The target is a hemerythrin-like domain-containing protein from Halieaceae.

Target sequence: MRKTSDLIWQDAQHQVLFEILDLIGQPDSGSAVVLQLQQYAETHFTLEEQYMEMLSYPGIDAHRRAHDEFREEIATLPCADDFDVAFRQVVSTYLTEWLKRHVFGIDKELESFILESSFK

Starting nanobody, numbered sequentially rather than by an antibody scheme: EVQLVESGGGVVQPGRSLRLSCAASGFTISNYNMHWVRQAPGKGLEWIGNIENDGDTEYNPSLKSLVTISRDDSTNTLYLQMNSLRAEDTAIYYCARFGLGGLVSRNRGKKYSWGKGTLVTVSS

All structures and binding changes here come from computational prediction, and none is measured.

The first mutant changes the binder's leucine 100 to isoleucine and glycine 101 to leucine, both in CDR3. Leu100 rests against target Tyr94 and Leu95, and the Gly101 backbone hydrogen-bonds to target Thr76. The pair pushes predicted binding essentially nowhere, so the starting design remains the current lead. The binder shifts, Ile100 has no stable partner, and Leu101 only grazes target Phe87 and Val90. The original contacts appear dispensable.

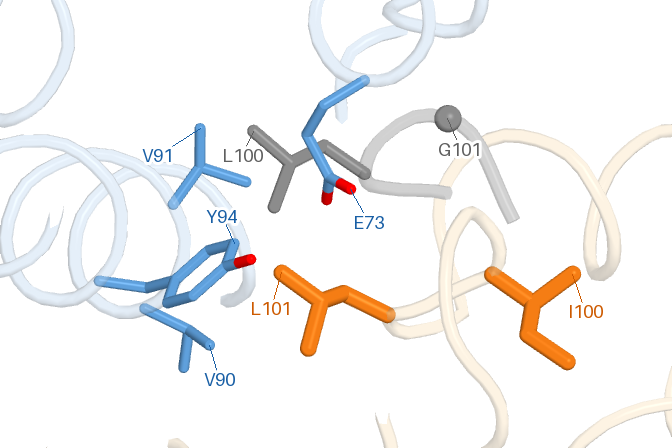
Leucine 100 to isoleucine and glycine 101 to leucine in the new pose, with old side chains gray, new ones orange, and target Glu73, Val90, Val91 and Tyr94 blue. Only one of the repeated predictions is pictured each time, with dashes for its possible hydrogen bonds; only those that persist from model to model count as bonds in the text.

The next mutant changes leucine 100 to alanine and leucine 103 to arginine. Leu100 lies on target Tyr94 and Leu95, while Leu103 brushes target Phe87 and Val90. Introduce both and the result is no real shift in modelled binding. Neither new residue holds the target, but binder Asn33 hydrogen-bonds to target Glu73, and binder Phe98 and Tyr112 meet target Phe87, perhaps compensating.

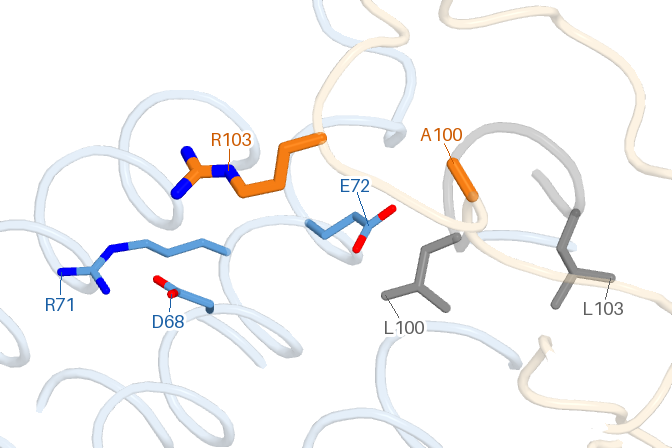
Leucine 100 to alanine and leucine 103 to arginine in the new pose, with target Asp68, Arg71 and Glu72.

Glycine 99 to aspartate and leucine 100 to asparagine replace residues that graze target Thr76 and lean on target Tyr94 and Leu95, respectively. Introducing them decreases predicted affinity. The binder cannot be placed reliably, so contacts offer no explanation. Aspartate might restrict the loop or be repelled by target Glu73.

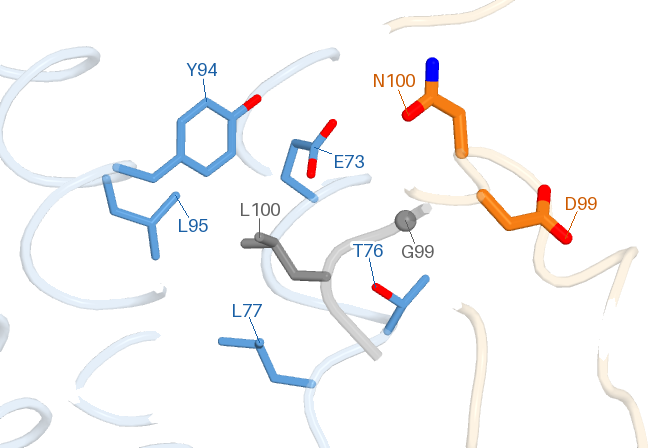
Glycine 99 to aspartate and leucine 100 to asparagine on the earlier pose, with target Glu73, Thr76, Tyr94 and Leu95.

Leucine 100 to phenylalanine comes with leucine 103 to methionine, again altering the residue on target Tyr94 and Leu95 and the one skimming target Phe87 and Val90. According to the prediction, this mutant binds better, and it becomes the current lead. Phe100 lies against target Glu73, while Met103 has no stable partner. Binder Asn33 gains a hydrogen bond to target Glu73, and binder Glu58 and Phe98 pack against target Trp98 and Phe87, respectively. The benefit may come from this broader fit, and neither replacement can be credited alone.

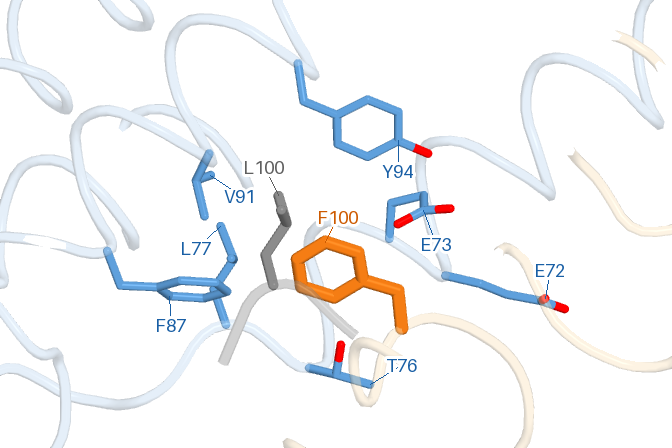
Leucine 100 to phenylalanine in the new pose, with target residues including Glu73, Thr76 and Tyr94.

Another mutant changes tryptophan 47 to tyrosine, glycine 99 to tyrosine and tyrosine 112 to asparagine. Framework Trp47 covers target Val90, Thr93, Tyr94 and Glu97. In CDR3, the Gly99 backbone hydrogen-bonds to target Thr76, and Tyr112 meets target Pro78 and Phe87. The computed effect on binding is strongly unfavorable. No dependable complex emerges, which leaves the cause open, though shrinking two aromatic contact residues could plausibly loosen the fit.

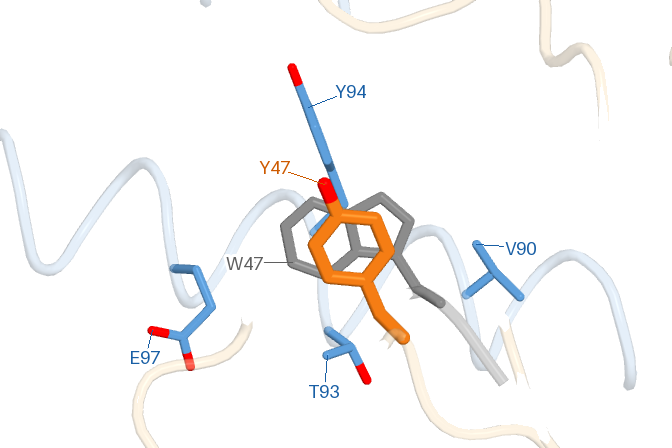
Tryptophan 47 to tyrosine, with target Val90, Thr93, Tyr94 and Glu97.

Next come asparagine 53 to proline and glutamate 58 to methionine in CDR2, with valine 104 to tyrosine in CDR3. Only Glu58 steadily engages the target, contacting its Glu97, Trp98 and Arg101, with a hydrogen bond to the Trp98 backbone and a salt bridge to Arg101. Swapping in all three is expected to give a far stronger binder, and this becomes the current lead.

Met58 spreads across target Tyr94, Glu97, Trp98 and Arg101, where a flexible nonpolar chain probably suits the rings and the carbon stems of the charged residues. Tyr104 hydrogen-bonds to target Glu73 and rests on target Leu77 and Val91. Pro53 has no steady contact but might stiffen its loop. Binder Asn33 moves its hydrogen bond from target Glu73 to Tyr94, and binder Tyr112 leaves target Phe87.

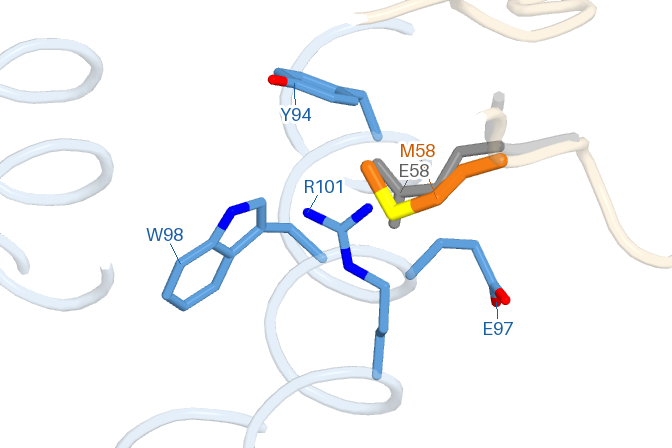
Glutamate 58 to methionine, with target Tyr94, Glu97, Trp98 and Arg101.

The following mutant changes glutamate 52 to glutamine, phenylalanine 98 to asparagine and serine 105 to lysine. Glu52 forms a salt bridge with target Arg101, Phe98 sits on target Val90 and Tyr94, and Ser105 brushes target Pro78 and Asp82. Together they push predicted binding sharply downward. None of the new residues holds a contact. Binder Asn33 and Val37 lose target Tyr94 and Val90, although binder Asp56 and Thr57 pick up target Arg101. Removing the phenyl ring from a hydrophobic patch is a likely cause, but it is not tested alone.

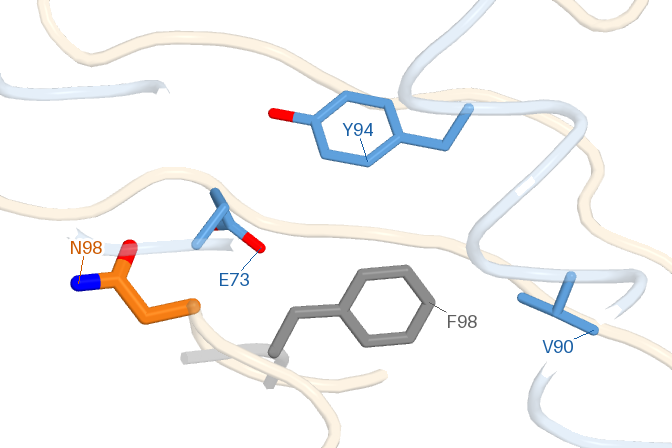
Phenylalanine 98 to asparagine, with target Glu73, Val90 and Tyr94.

Glutamate 46 to alanine joins phenylalanine 100 to proline and arginine 106 to asparagine. Framework Glu46 grazes target Val90, Phe100 now grazes target Thr76, and Arg106 has no stable partner. Make these replacements and modelled binding hardly moves. Ala46 keeps the light contact, Pro100 settles on target Thr76, Asn106 skims target Thr76 and Pro78, and binder Met103 reaches target Phe87. These additions seem too peripheral to matter.

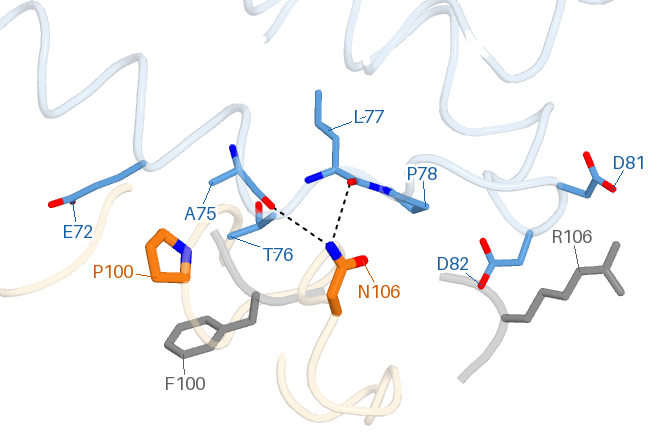
Phenylalanine 100 to proline and arginine 106 to asparagine, with target residues including Thr76 and Pro78.

Asparagine 50 to valine, in CDR2, accompanies glycine 99 to glutamine and phenylalanine 100 to glutamine. Asn50 lightly meets target Tyr94, Gly99 is now disengaged, and Phe100 brushes target Thr76. Introducing the three leaves predicted affinity about unchanged. In a shifted pose, Val50 presses on target Tyr94, Gln99 grazes target Glu73, and Gln100 holds nothing. Valine is a reasonable neighbor for a ring, but any benefit may be offset by the other changes.

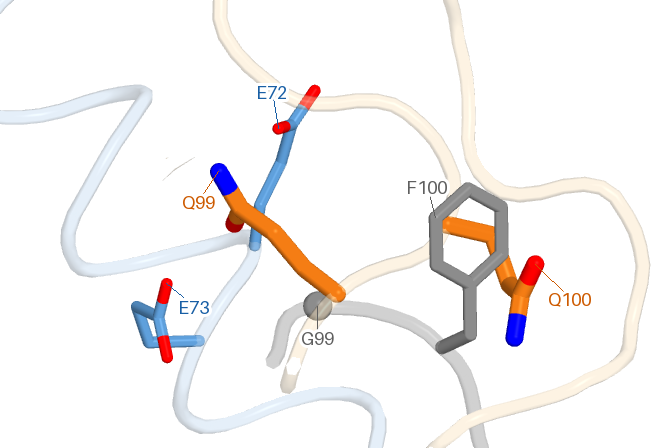
Glycine 99 and phenylalanine 100, each to glutamine, in the new pose with target Glu72 and Glu73.

The next replacements are glutamate 46 to valine, phenylalanine 100 to serine and tyrosine 104 to leucine. Glu46 and Phe100 skim target Val90 and Thr76, while Tyr104 engages target Glu73, Leu77 and Val91. According to the prediction, this mutant binds much like the current lead. Val46 still skims target Val90, Ser100 is disengaged, and Leu104 only brushes target Thr76. The tyrosine's contacts therefore look less important than the structure suggests.

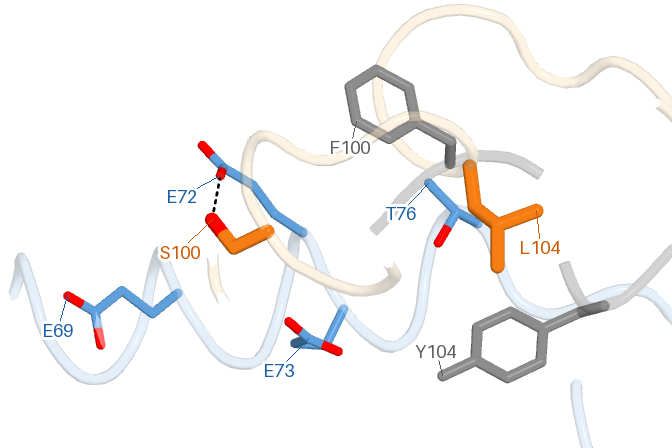
Tyrosine 104 to leucine and phenylalanine 100 to serine in the new pose, with target Glu69, Glu72, Glu73 and Thr76.

Tryptophan 47 to threonine is combined with glutamate 52 to tryptophan and arginine 106 to asparagine. Trp47 spans target Val90, Thr93, Tyr94 and Glu97, Glu52 pairs with target Arg101, and Arg106 is free. For modelled binding, the combination is highly unfavorable. The binder moves, Thr47 retains only target Thr93, and binder Met58 loses target Tyr94, Trp98 and Arg101 as Trp52 takes them over. Binder Asn33, Leu45 and Asp54 gain contacts with target Tyr94, Val90 and Arg101, respectively. Threonine is probably too small for this helical surface, and Trp52 may also displace Met58.

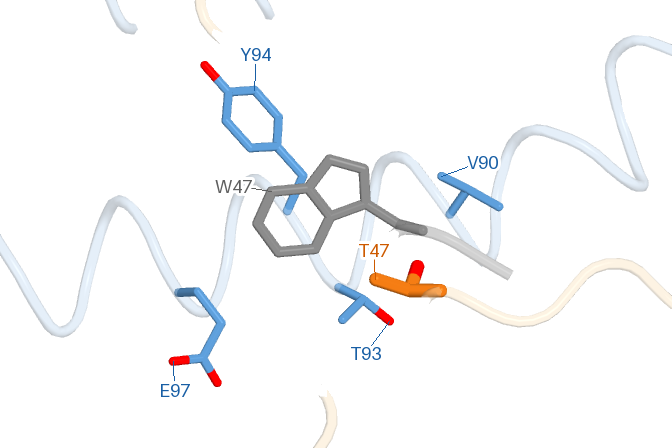
Tryptophan 47 to threonine, with target Val90, Thr93, Tyr94 and Glu97.

Another mutant carries glutamate 46 to valine, tyrosine 104 to proline and arginine 106 to lysine. Glu46 grazes target Val90, Tyr104 meets target Glu73, Leu77 and Val91, and Arg106 has no partner. Swapping these in is expected to leave a roughly equal binder. Val46 keeps its light touch, and neither Pro104 nor Lys106 holds the target. The pose shifts and binder Tyr112 regains target Phe87, suggesting that CDR3 has alternative ways to settle.

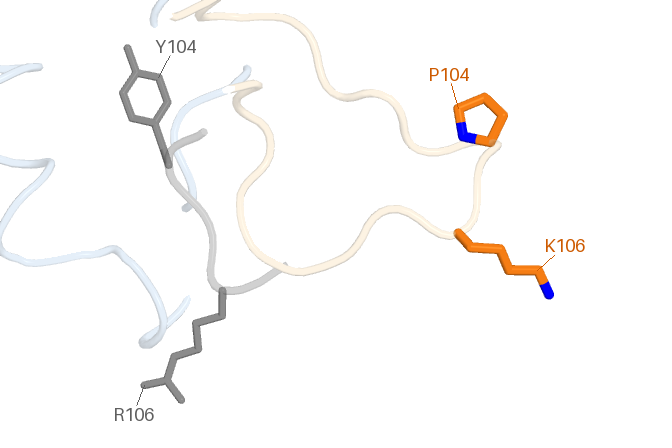
Tyrosine 104 to proline and arginine 106 to lysine in the new pose, with no target residue close enough to draw.

Tryptophan 47 to histidine and tyrosine 104 to methionine alter the ring over target Val90, Thr93, Tyr94 and Glu97 and the ring beside target Glu73, Leu77 and Val91. The pair drives computed binding steeply downward. His47 keeps its predecessor's partners except target Glu97, Met104 disengages, and binder Asn50 and Asn60 close onto target Tyr94 and Thr93. Since position 104 tolerates leucine and proline, the smaller, more polar ring at 47 is the likelier cause.

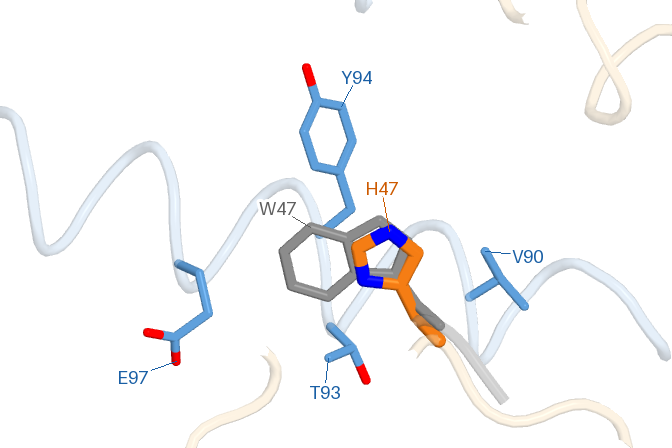
Tryptophan 47 to histidine, with target Val90, Thr93, Tyr94 and Glu97.

Tryptophan 47 to asparagine is paired with glycine 99 to tyrosine. Trp47 lies along the target helix from Val90 to Glu97, whereas Gly99 has no steady contact. Introduce both and what follows is a large decline in predicted binding. There is no reliable pose to inspect. A small amide probably cannot stand in for the indole ring, though bulk at 99 could also interfere.

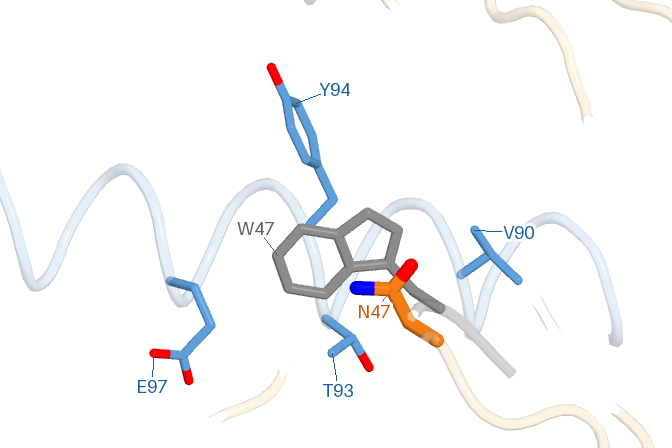
Tryptophan 47 to asparagine, with target Val90, Thr93, Tyr94 and Glu97.

Tryptophan 47 to histidine next appears with serine 105 to asparagine. Trp47 covers the same helical patch, and Ser105 skims target Pro78 and Asp82. Introducing them greatly decreases modelled affinity. His47 again reaches target Val90, Thr93 and Tyr94 but misses Glu97, Asn105 is free, and binder Asn50 meets target Tyr94. A similar loss with a different companion replacement strengthens the case against histidine here.

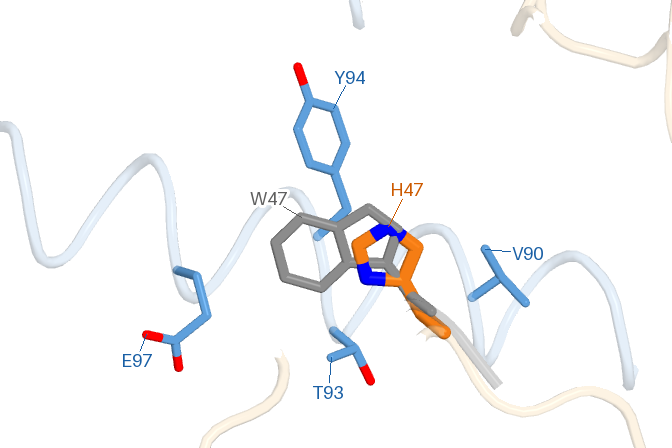
Tryptophan 47 to histidine, beside target Val90, Thr93, Tyr94 and Glu97.

A further mutant changes tryptophan 47 to asparagine, phenylalanine 100 to tyrosine and arginine 106 to serine. Trp47 occupies its patch around target Tyr94, Phe100 brushes target Thr76, and Arg106 is unengaged. According to the prediction, this mutant binds far worse than the current lead. Its placement is too uncertain to show contacts, but positions 100 and 106 accept varied residues elsewhere, which points toward the missing tryptophan.

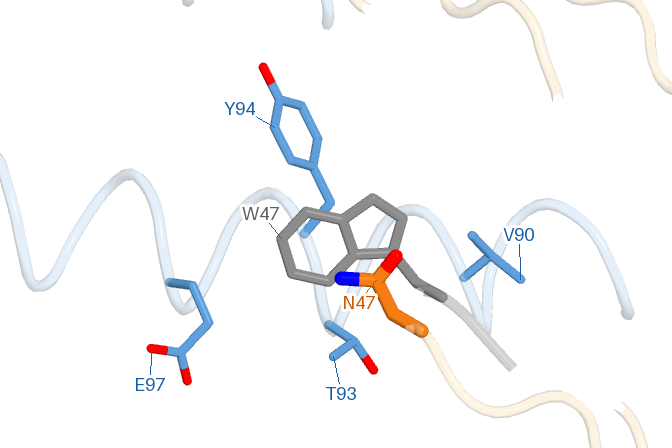
Tryptophan 47 to asparagine, beside target Val90, Thr93, Tyr94 and Glu97.

Phenylalanine 100 to proline and asparagine 107 to aspartate affect one CDR3 residue that grazes target Thr76 and one with no stable partner. The computed effect on binding is negligible. Pro100 again rests on target Thr76 and Asp107 stays free, consistent with this stretch contributing little directly.

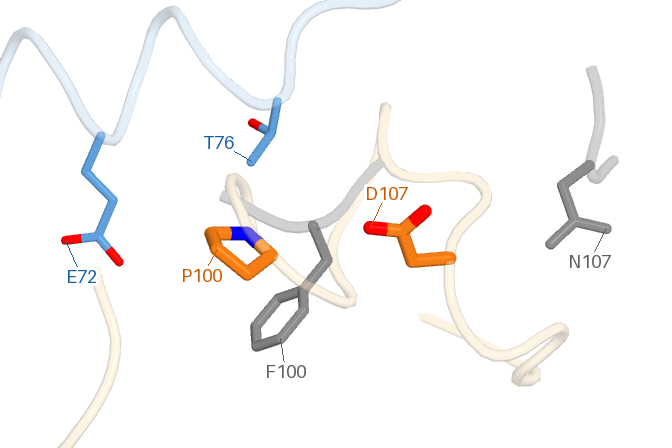
Phenylalanine 100 to proline and asparagine 107 to aspartate, with target Glu72 and Thr76.

Glutamate 52 to lysine comes with arginine 106 to phenylalanine. Glu52 bridges to target Arg101, and Arg106 has no steady contact. Swapping in both is expected to leave the binder about as strong as the current lead. Lys52 forms a salt bridge with target Glu69, and Phe106 stays free. Target Arg101 instead pairs with binder Asp56 and hydrogen-bonds to the binder's Thr57 backbone. This exchange of partners may explain why the charge reversal is tolerated.

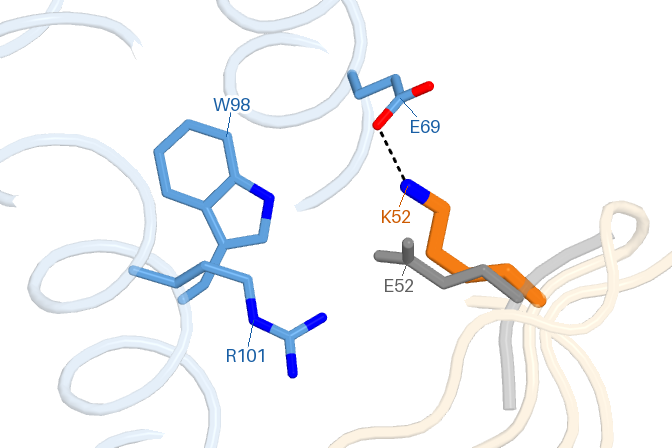
Glutamate 52 to lysine, with target Glu69, Trp98 and Arg101.

The best design overall carries leucine 100 to phenylalanine, leucine 103 to methionine, asparagine 53 to proline, glutamate 58 to methionine and valine 104 to tyrosine. It is predicted to bind far better than the starting nanobody, with a confidently modelled interface.

Final sequence: EVQLVESGGGVVQPGRSLRLSCAASGFTISNYNMHWVRQAPGKGLEWIGNIEPDGDTMYNPSLKSLVTISRDDSTNTLYLQMNSLRAEDTAIYYCARFGFGGMYSRNRGKKYSWGKGTLVTVSS

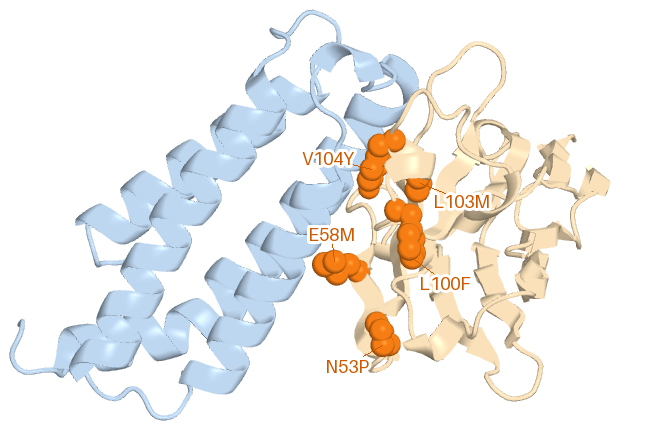
The final complex, with the target pale blue, the binder pale orange, and side chains that differ from the start as orange spheres.

The predictions favor broad nonpolar cover over the target's helical face from Val90 to Arg101, much of it supplied by the nanobody framework. The clearest preference is tryptophan at binder position 47: every mutant with tyrosine, histidine, threonine or asparagine there fares far worse, although each carries other replacements. Phenylalanine at 98, against target Val90 and Tyr94, and methionine at 58, beside target Tyr94 and Trp98, also appear favored, though neither is isolated. Around them, binder Asn33 and His35 meet target Tyr94, binder Val37 meets target Val90, binder Leu45 and Trp114 cover target Phe87, and binder Pro61 meets target Glu97. Alternatives at these supporting positions are untested.

Binder positions 46, 100, 104 and 106 accept varied side chains, and 52 can take either charge, so neither the Tyr104 hydrogen bond nor the Glu52 salt bridge looks essential. The predictions argue most firmly against shrinking Trp47 and, more tentatively, against a small polar residue at binder position 98 or aspartate or tyrosine at 99.